Student: The target is a DUF1059 domain-containing protein from Chloroflexota.

Target sequence: MVRFARCNSLLSLALDASGKGCRYVAKGDDDDAVVKDMSEHLTSVHQVDPGIMKFNILASTRTHNS

Starting minibinder sequence: MNEEENAQAIAMLNSQAKRQAMIRRFKANIRRLKAHIRRLKAMGASARIRRQVRIYRAMVAKDKRILRLLQLFAKGRGSRDEVIAAF

Predicted starting complex, target first:
């Protein structure tokens, strides 16, 4: 079971280095792993404080059922 | 949608108690984000701060839309698909 969250679902205005919508997907075996992965991405790529976004990251997290 | 599930959205649609708890959490989160925006604006008006404010305002707008749809669903209005899609 893979938990994941898409950056573009969280930050619709966030752009990648090429000026296009951010396509990053945080993944993990549980919610804590997704929050950690997305938090590192948000800090390093978008320079925003991920601590204030924890609820939003969790609210956007889904389970992949392939 | 069939291959991806938002477990929080689905759980809330199946439980009045979970719906009410999530409504409270969205309200609290909106207040928290608005307070953060106020703090950022007090720090100045640099391009970096203006960009962050826009990002957080968009998050507030999304939270408000989800909250409105949850409240309508709790009153028997709207559809499951609209709530799930909003998340």
């Amino acid at each position: 079971m893979v938990r994941f969250a898409r950056c573009n679902s969280l930050l619709s205005l966030a752009l990648d280095a090429s000026g296009k919508g951010c396509r990053y997907v945080a993944k993990g075996d549980d919610d804590d792993a997704v929050v950690k992965d997305m938090s590192e991405h948000l800090t390093s790529v978008h320079q925003v404080d991920p601590g204030i976004m924890k609820f939003n990251i969790l609210a956007s997290t889904r389970t992949h059922n392939s | 949608m069939n291959e991806e599930e938002n477990a929080q959205a689905i759980a809330m649609l199946n439980s009045q108690a979970k719906r009410q708890a999530m409504i409270r959490r969205f309200k609290a989160n909106i207040r928290r984000l608005k307070a953060h925006i106020r703090r950022l604006k007090a720090m100045g008006a640099s391009a970096r701060i203006r960009r962050q404010v826009r990002i957080y305002r968009a998050m507030v707008a999304k939270d408000k839309r989800i909250l409105r749809l949850l409240q309508l669903f709790a009153k028997g209005r709207g559809s499951r698909d609209e709530v799930i899609a909003a998340f």

Tutor: All the structures and binding outcomes here are computer predictions, not measurements.

Student: What happens in the first trial, with E4Q and Y56T in the binder?

Tutor: The pair is a large predicted loss. In the starting design, binder E4 lies against target F4 and forms salt bridges with R6 and R62. Binder Y56 nestles among target V48, I52 and M53 and hydrogen bonds to the D49 backbone. The variant cannot be placed reliably on the target. Removing the aromatic ring is a plausible cause, but the two mutations are not separated.

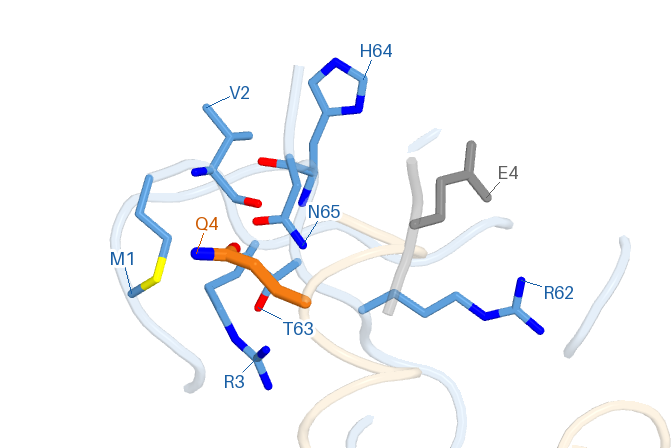
E4Q is overlaid on the earlier pose, with the old side chain gray, the new one orange and target residues, including R3, R62 and T63, blue. Each close-up shows one of several predicted models, with close polar atoms joined by dashes; a bond that most other predictions lack is treated as absent in the text.

Student: What about F87V, at the binder's C-terminus?

Tutor: It ranks about level with the start. Phenylalanine rests against target A59, whereas the valine residue hydrogen bonds through its backbone to target R62. The large ring seems dispensable, but the start remains the working design.

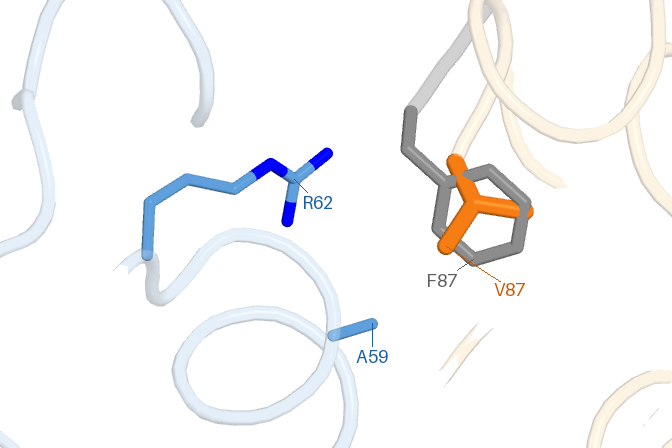
F87V is shown with target A59 and R62.

Student: How does N29W fare in the binder's second helix?

Tutor: The modelled interaction gets much weaker. Binder N29 both touches target F55 and hydrogen bonds to target N56, and with tryptophan no dependable pose emerges. The bulky ring probably fits poorly where a small polar amide does both jobs.

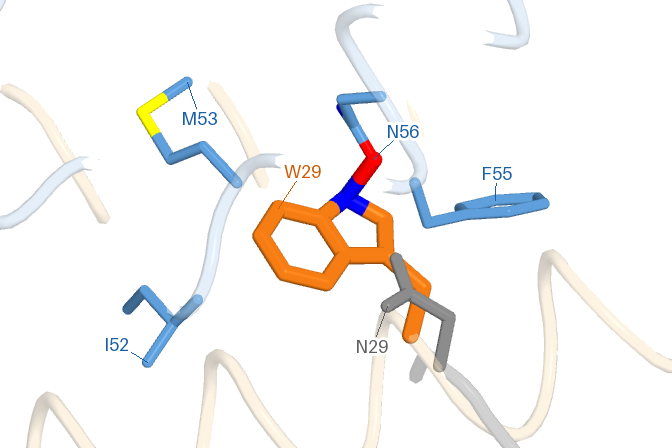
N29W is shown with target I52, M53, F55 and N56.

Student: And tryptophan near the N-terminus, with E4W?

Tutor: The prediction is essentially unchanged, so it is not kept. Binder W4 leans on target T63 in place of the glutamate's contacts with F4, R6 and R62. Binder E5 picks up target R62, while binder R32 leaves target I52. The E4 salt bridges appear replaceable.

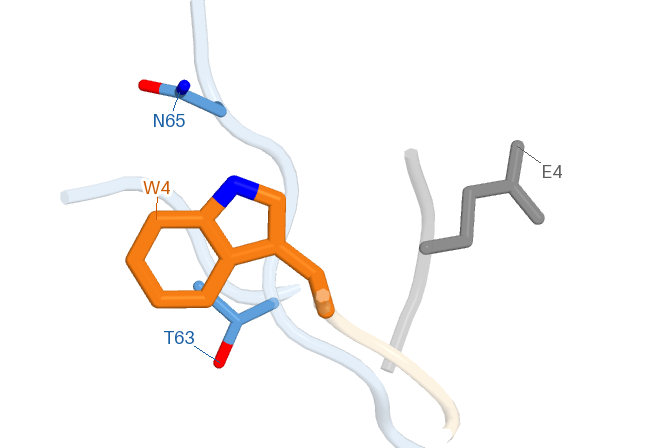
E4W is shown near target T63 and N65, with the old binder overlaid on the new pose.

Student: What does F26D do?

Tutor: It is computed to be strongly unfavorable. Binder F26 gathers around target F55 together with binder M22, R25 and N29. The aspartate variant has no trustworthy placement, which suggests that a short, charged side chain cannot stand in for a ring in this hydrophobic cluster.

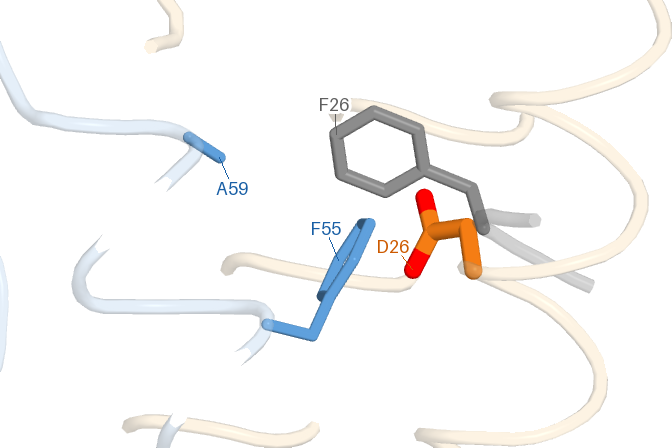
F26D is shown with target F55 and A59.

Student: How does A9K, in the first helix, compare?

Tutor: It is a predicted gain and enters the working design. Alanine has no consistent contact, but lysine reaches the backbone of target A59 and T61, where carbonyl oxygens can accept hydrogen bonds from its amino group. Nearby, binder E5 gains packing and a salt bridge with target R62, and binder Q8 a hydrogen bond to target R3. The whole stretch seems better anchored.

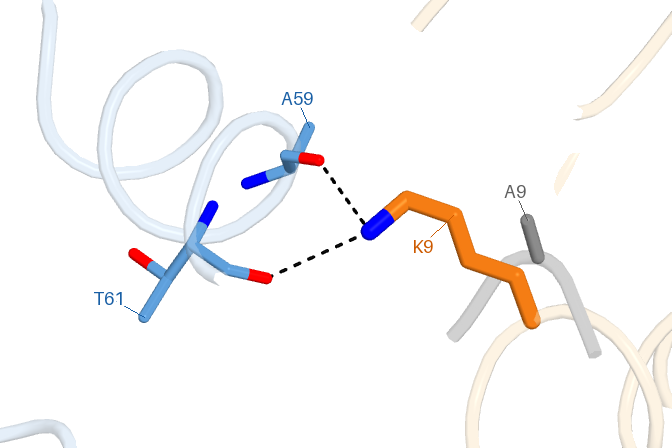
A9K is shown with target A59 and T61.

Student: What comes of R32V on that background?

Tutor: It ranks lower. Binder R32 lies against target I52 and hydrogen bonds to its backbone, while valine keeps only the packing. Binder K9 also ends up near the like charge of target R62. That repulsion, or the poor fit of beta-branched valine in a helix, may matter more than the missing bond.

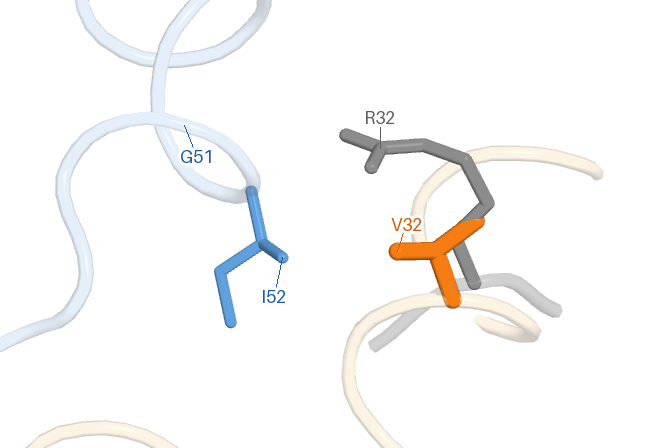
R32V is shown with target G51 and I52.

Student: What about Y56N in the third helix?

Tutor: That brings a large predicted loss, and no reliable pose. Asparagine can hydrogen bond, but it probably lacks the reach and nonpolar surface with which tyrosine covers target V48, I52 and M53. This time the loss can be assigned to binder position 56 alone.

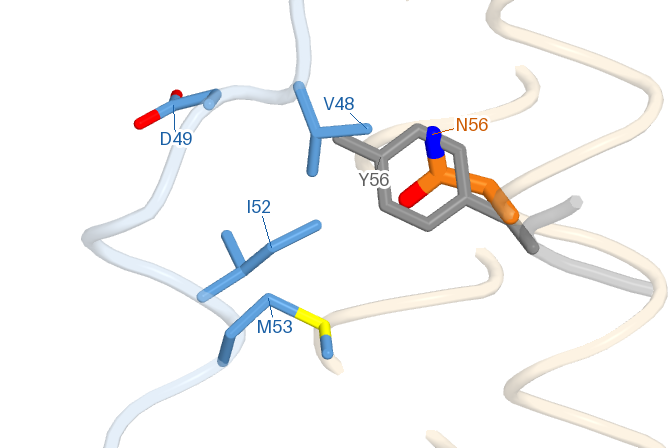
Y56N is shown with target V48, D49, I52 and M53.

Student: How do R32M and M59Y do together?

Tutor: They rank far lower. Beforehand, binder R32 engages target I52, and binder M59 fits among target L10, M53 and N56. Afterward the binder's position is uncertain. A rigid tyrosine might crowd the methionine's site, though this trial cannot single out either mutation.

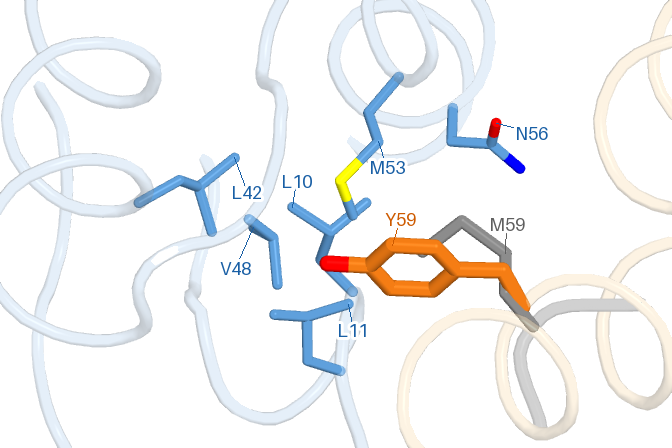
M59Y is overlaid on the earlier pose, near target L10, L11, M53 and N56.

Student: And M59V by itself?

Tutor: The modelled interaction gets much stronger, and V59 joins K9 in the working design. Valine touches only target M53, giving up L10 and N56. Elsewhere, binder Q52 gains a hydrogen bond to the target H46 backbone, and binder E5 stops packing against target R62. These contacts hardly explain so large a gain. Perhaps a compact side chain lets the helix settle better.

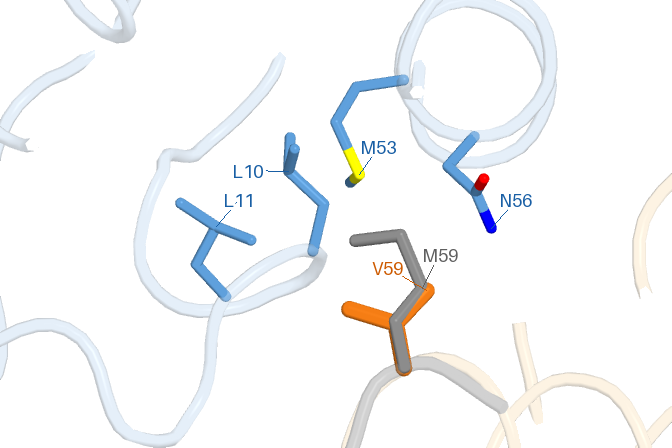
M59V is shown with target L10, L11, M53 and N56.

Student: What is the effect of A7R?

Tutor: It is computed to be neutral and is left out. Binder A7 has no lasting contact, and arginine only grazes target M1 and T63, so this position seems peripheral.

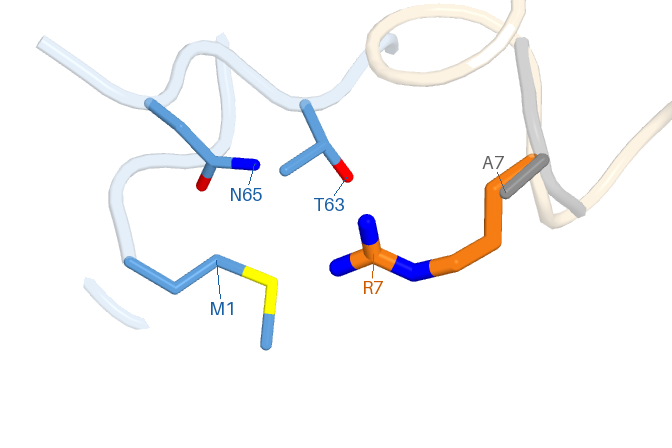
A7R is shown with target M1, T63 and N65.

Student: How about D63L?

Tutor: The predicted loss is large. Binder D63 hydrogen bonds to target N56, whereas leucine merely rests against it, and binder Y56 loses its contact with target M53. Covering a polar amide while removing its partner is probably costly.

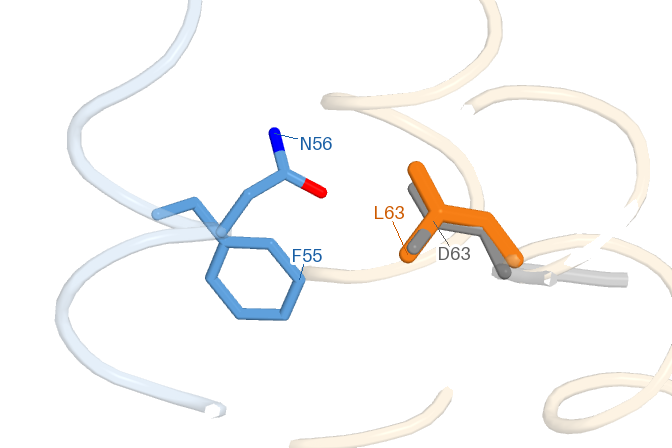
D63L is shown with target F55 and N56.

Student: What happens when Q52S is combined with F87V?

Tutor: The combination is computed to be unfavorable. Binder Q52 hydrogen bonds to the backbone of target H46 and Q47, but serine scarcely reaches Q47. Binder V87 again trades target A59 for R62. The first helix also rearranges its contacts, with binder Q8 and K9 losing their bonds to target R3 and A59, respectively. F87V was neutral earlier, so suspicion falls on Q52S, although the background has since changed.

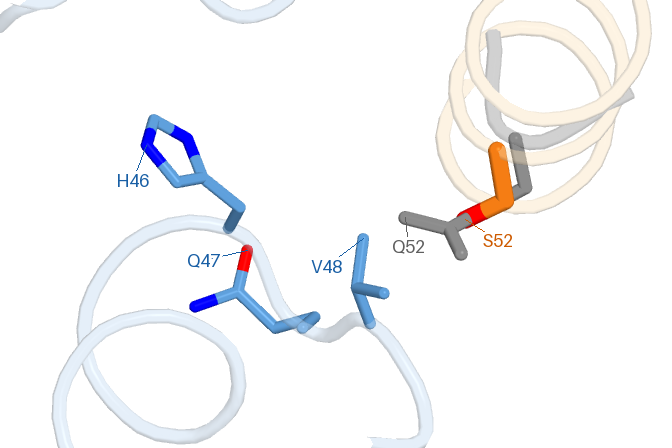
Q52S is shown with target H46, Q47 and V48.

Student: Where does a trial of E4Y with Q8D land?

Tutor: It ranks higher, and both mutations pass into the working design. Binder E4, which by now touches and hydrogen bonds to target N65, becomes a tyrosine lying across T63 and N65. Binder D8 turns a hydrogen bond with target R3 into a salt bridge, and binder E5 gains packing with target N65. Charge pairing and the ring's broad surface could each help, but their shares are unknown.

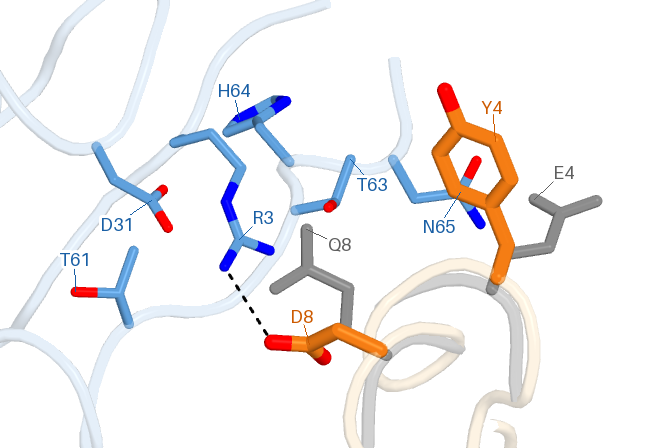
E4Y and Q8D are shown with target residues including R3, T63 and N65.

Student: What do N6K and R32W give?

Tutor: The modelled interaction gets weaker. Binder N6 only brushes target R62, and lysine finds no stable partner. Binder W32 keeps the contact with target I52 and adds a hydrogen bond to its backbone. However, binder E5 loses its backbone bond to target T63 and its contact with N65. That loosening may explain the result, though either mutation could be responsible.

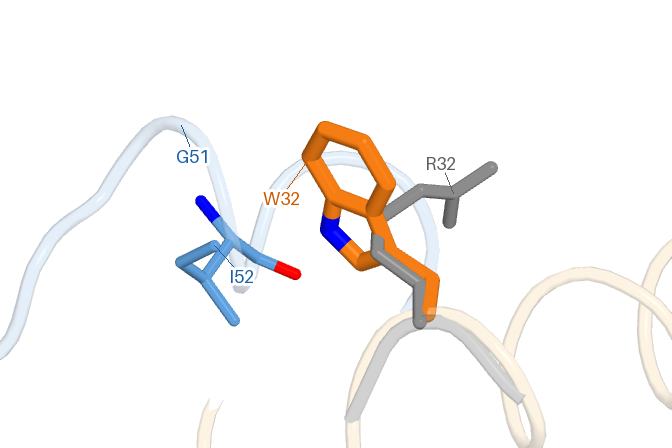
R32W is shown with target G51 and I52.

Student: And E5Q together with Q52V?

Tutor: The ranking holds about steady, so neither is adopted. Binder Q5 retains the backbone bond to target T63 but not the contact with N65. Binder V52 gives up the bond to the target H46 backbone and only skims Q47. Possibly in compensation, binder R51 bonds to target H46 and Q47, and binder I55 meets target L11.

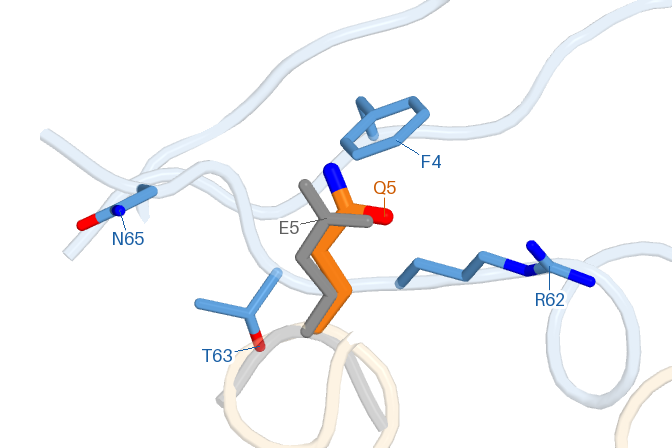
E5Q is shown with target F4, R62, T63 and N65.

Student: What does E5Q do alone?

Tutor: There is no clear predicted gain or loss, and E5 stays. The packing with target N65 goes, while the bond to target T63 persists. That bond joins two backbones, which is presumably why the side chain's charge matters little.

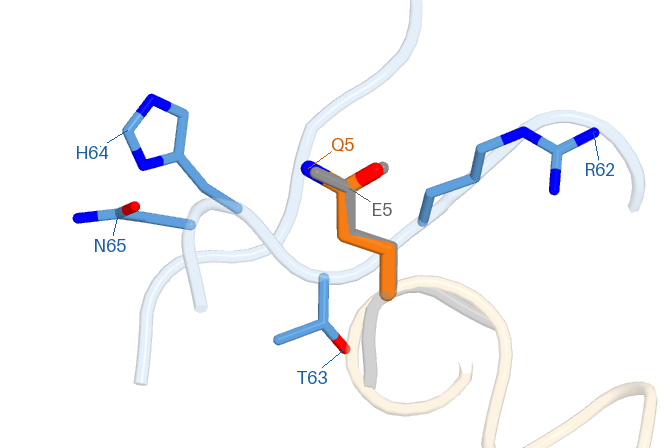
E5Q is shown with target R62, T63, H64 and N65.

Student: How does R32A turn out?

Tutor: It ranks about the same, leaving the working design as it is. Alanine makes only glancing contact with target I52, where arginine packed, and binder N6 gains a hydrogen bond to target R62. Arginine thus appears optional, and the R32V loss may reflect valine itself or the earlier background.

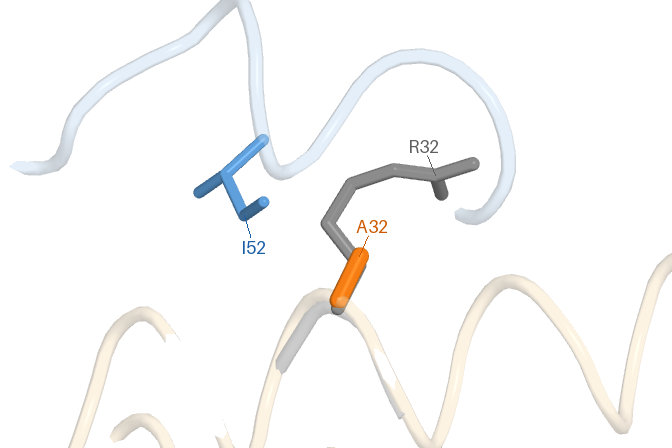
R32A is shown with target I52.

Student: What about N6D?

Tutor: It is a predicted loss. Binder D6 forms a salt bridge with target R62, which asparagine hardly touched, but binder E5 loses its contact with target N65. The contacts do not settle why it ranks lower. An extra acid beside binder E5 and D8 might disturb this stretch more than the salt bridge repays.

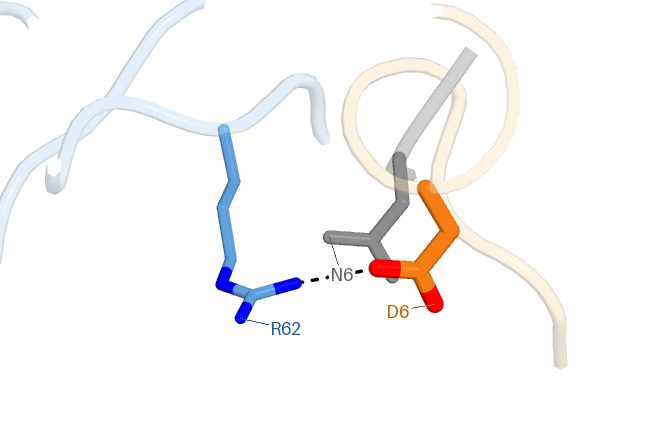
N6D is shown with target R62.

Student: Which design comes out best overall?

Tutor: The one carrying E4Y, Q8D, A9K and M59V. It ranks far higher than the start, and its interface is predicted with confidence.

Final sequence: MNEYENADKIAMLNSQAKRQAMIRRFKANIRRLKAHIRRLKAMGASARIRRQVRIYRAVVAKDKRILRLLQLFAKGRGSRDEVIAAF

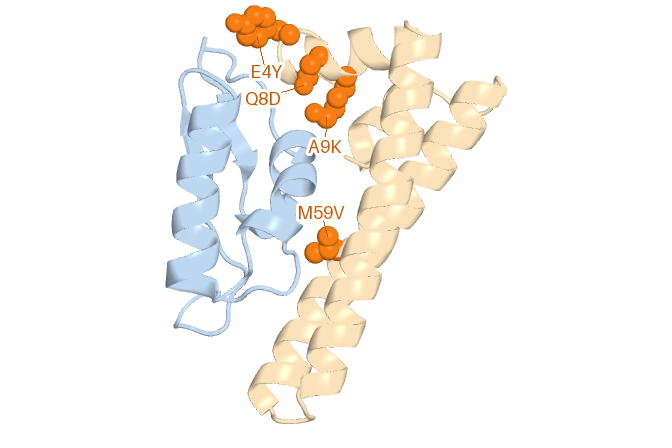
The final complex is shown with the target pale blue, the binder pale orange and the side chains that differ from the start as orange spheres.

Student: So what does this target want from a binder?

Tutor: The predictions favor a hydrophobic center, with aromatic binder F26 against target F55, aromatic binder Y56 against target V48 and M53, and compact binder V59 beside target M53. Within it, they favor small polar partners for target N56, supplied by binder N29 and D63.

Near the binder's N-terminus, they favor a long hydrogen bond donor at position 9 for the backbone of target A59 and T61. They also favor, as a pair, binder Y4 over target T63 and N65 and binder D8 opposite target R3. Binder positions 5, 7 and 87 tolerate the single mutations tried, and position 32 accepts alanine.

They argue against small polar replacements for the binder's central aromatics, a bulky ring at 29 and a hydrophobic residue at 63, and less strongly against valine at 32 or aspartate at 6. Bulk at 59 is suspect too, though tested only in a pair. Fit appears to matter more than added contacts, since a smaller side chain can bring a large predicted gain and a new salt bridge can accompany a predicted loss.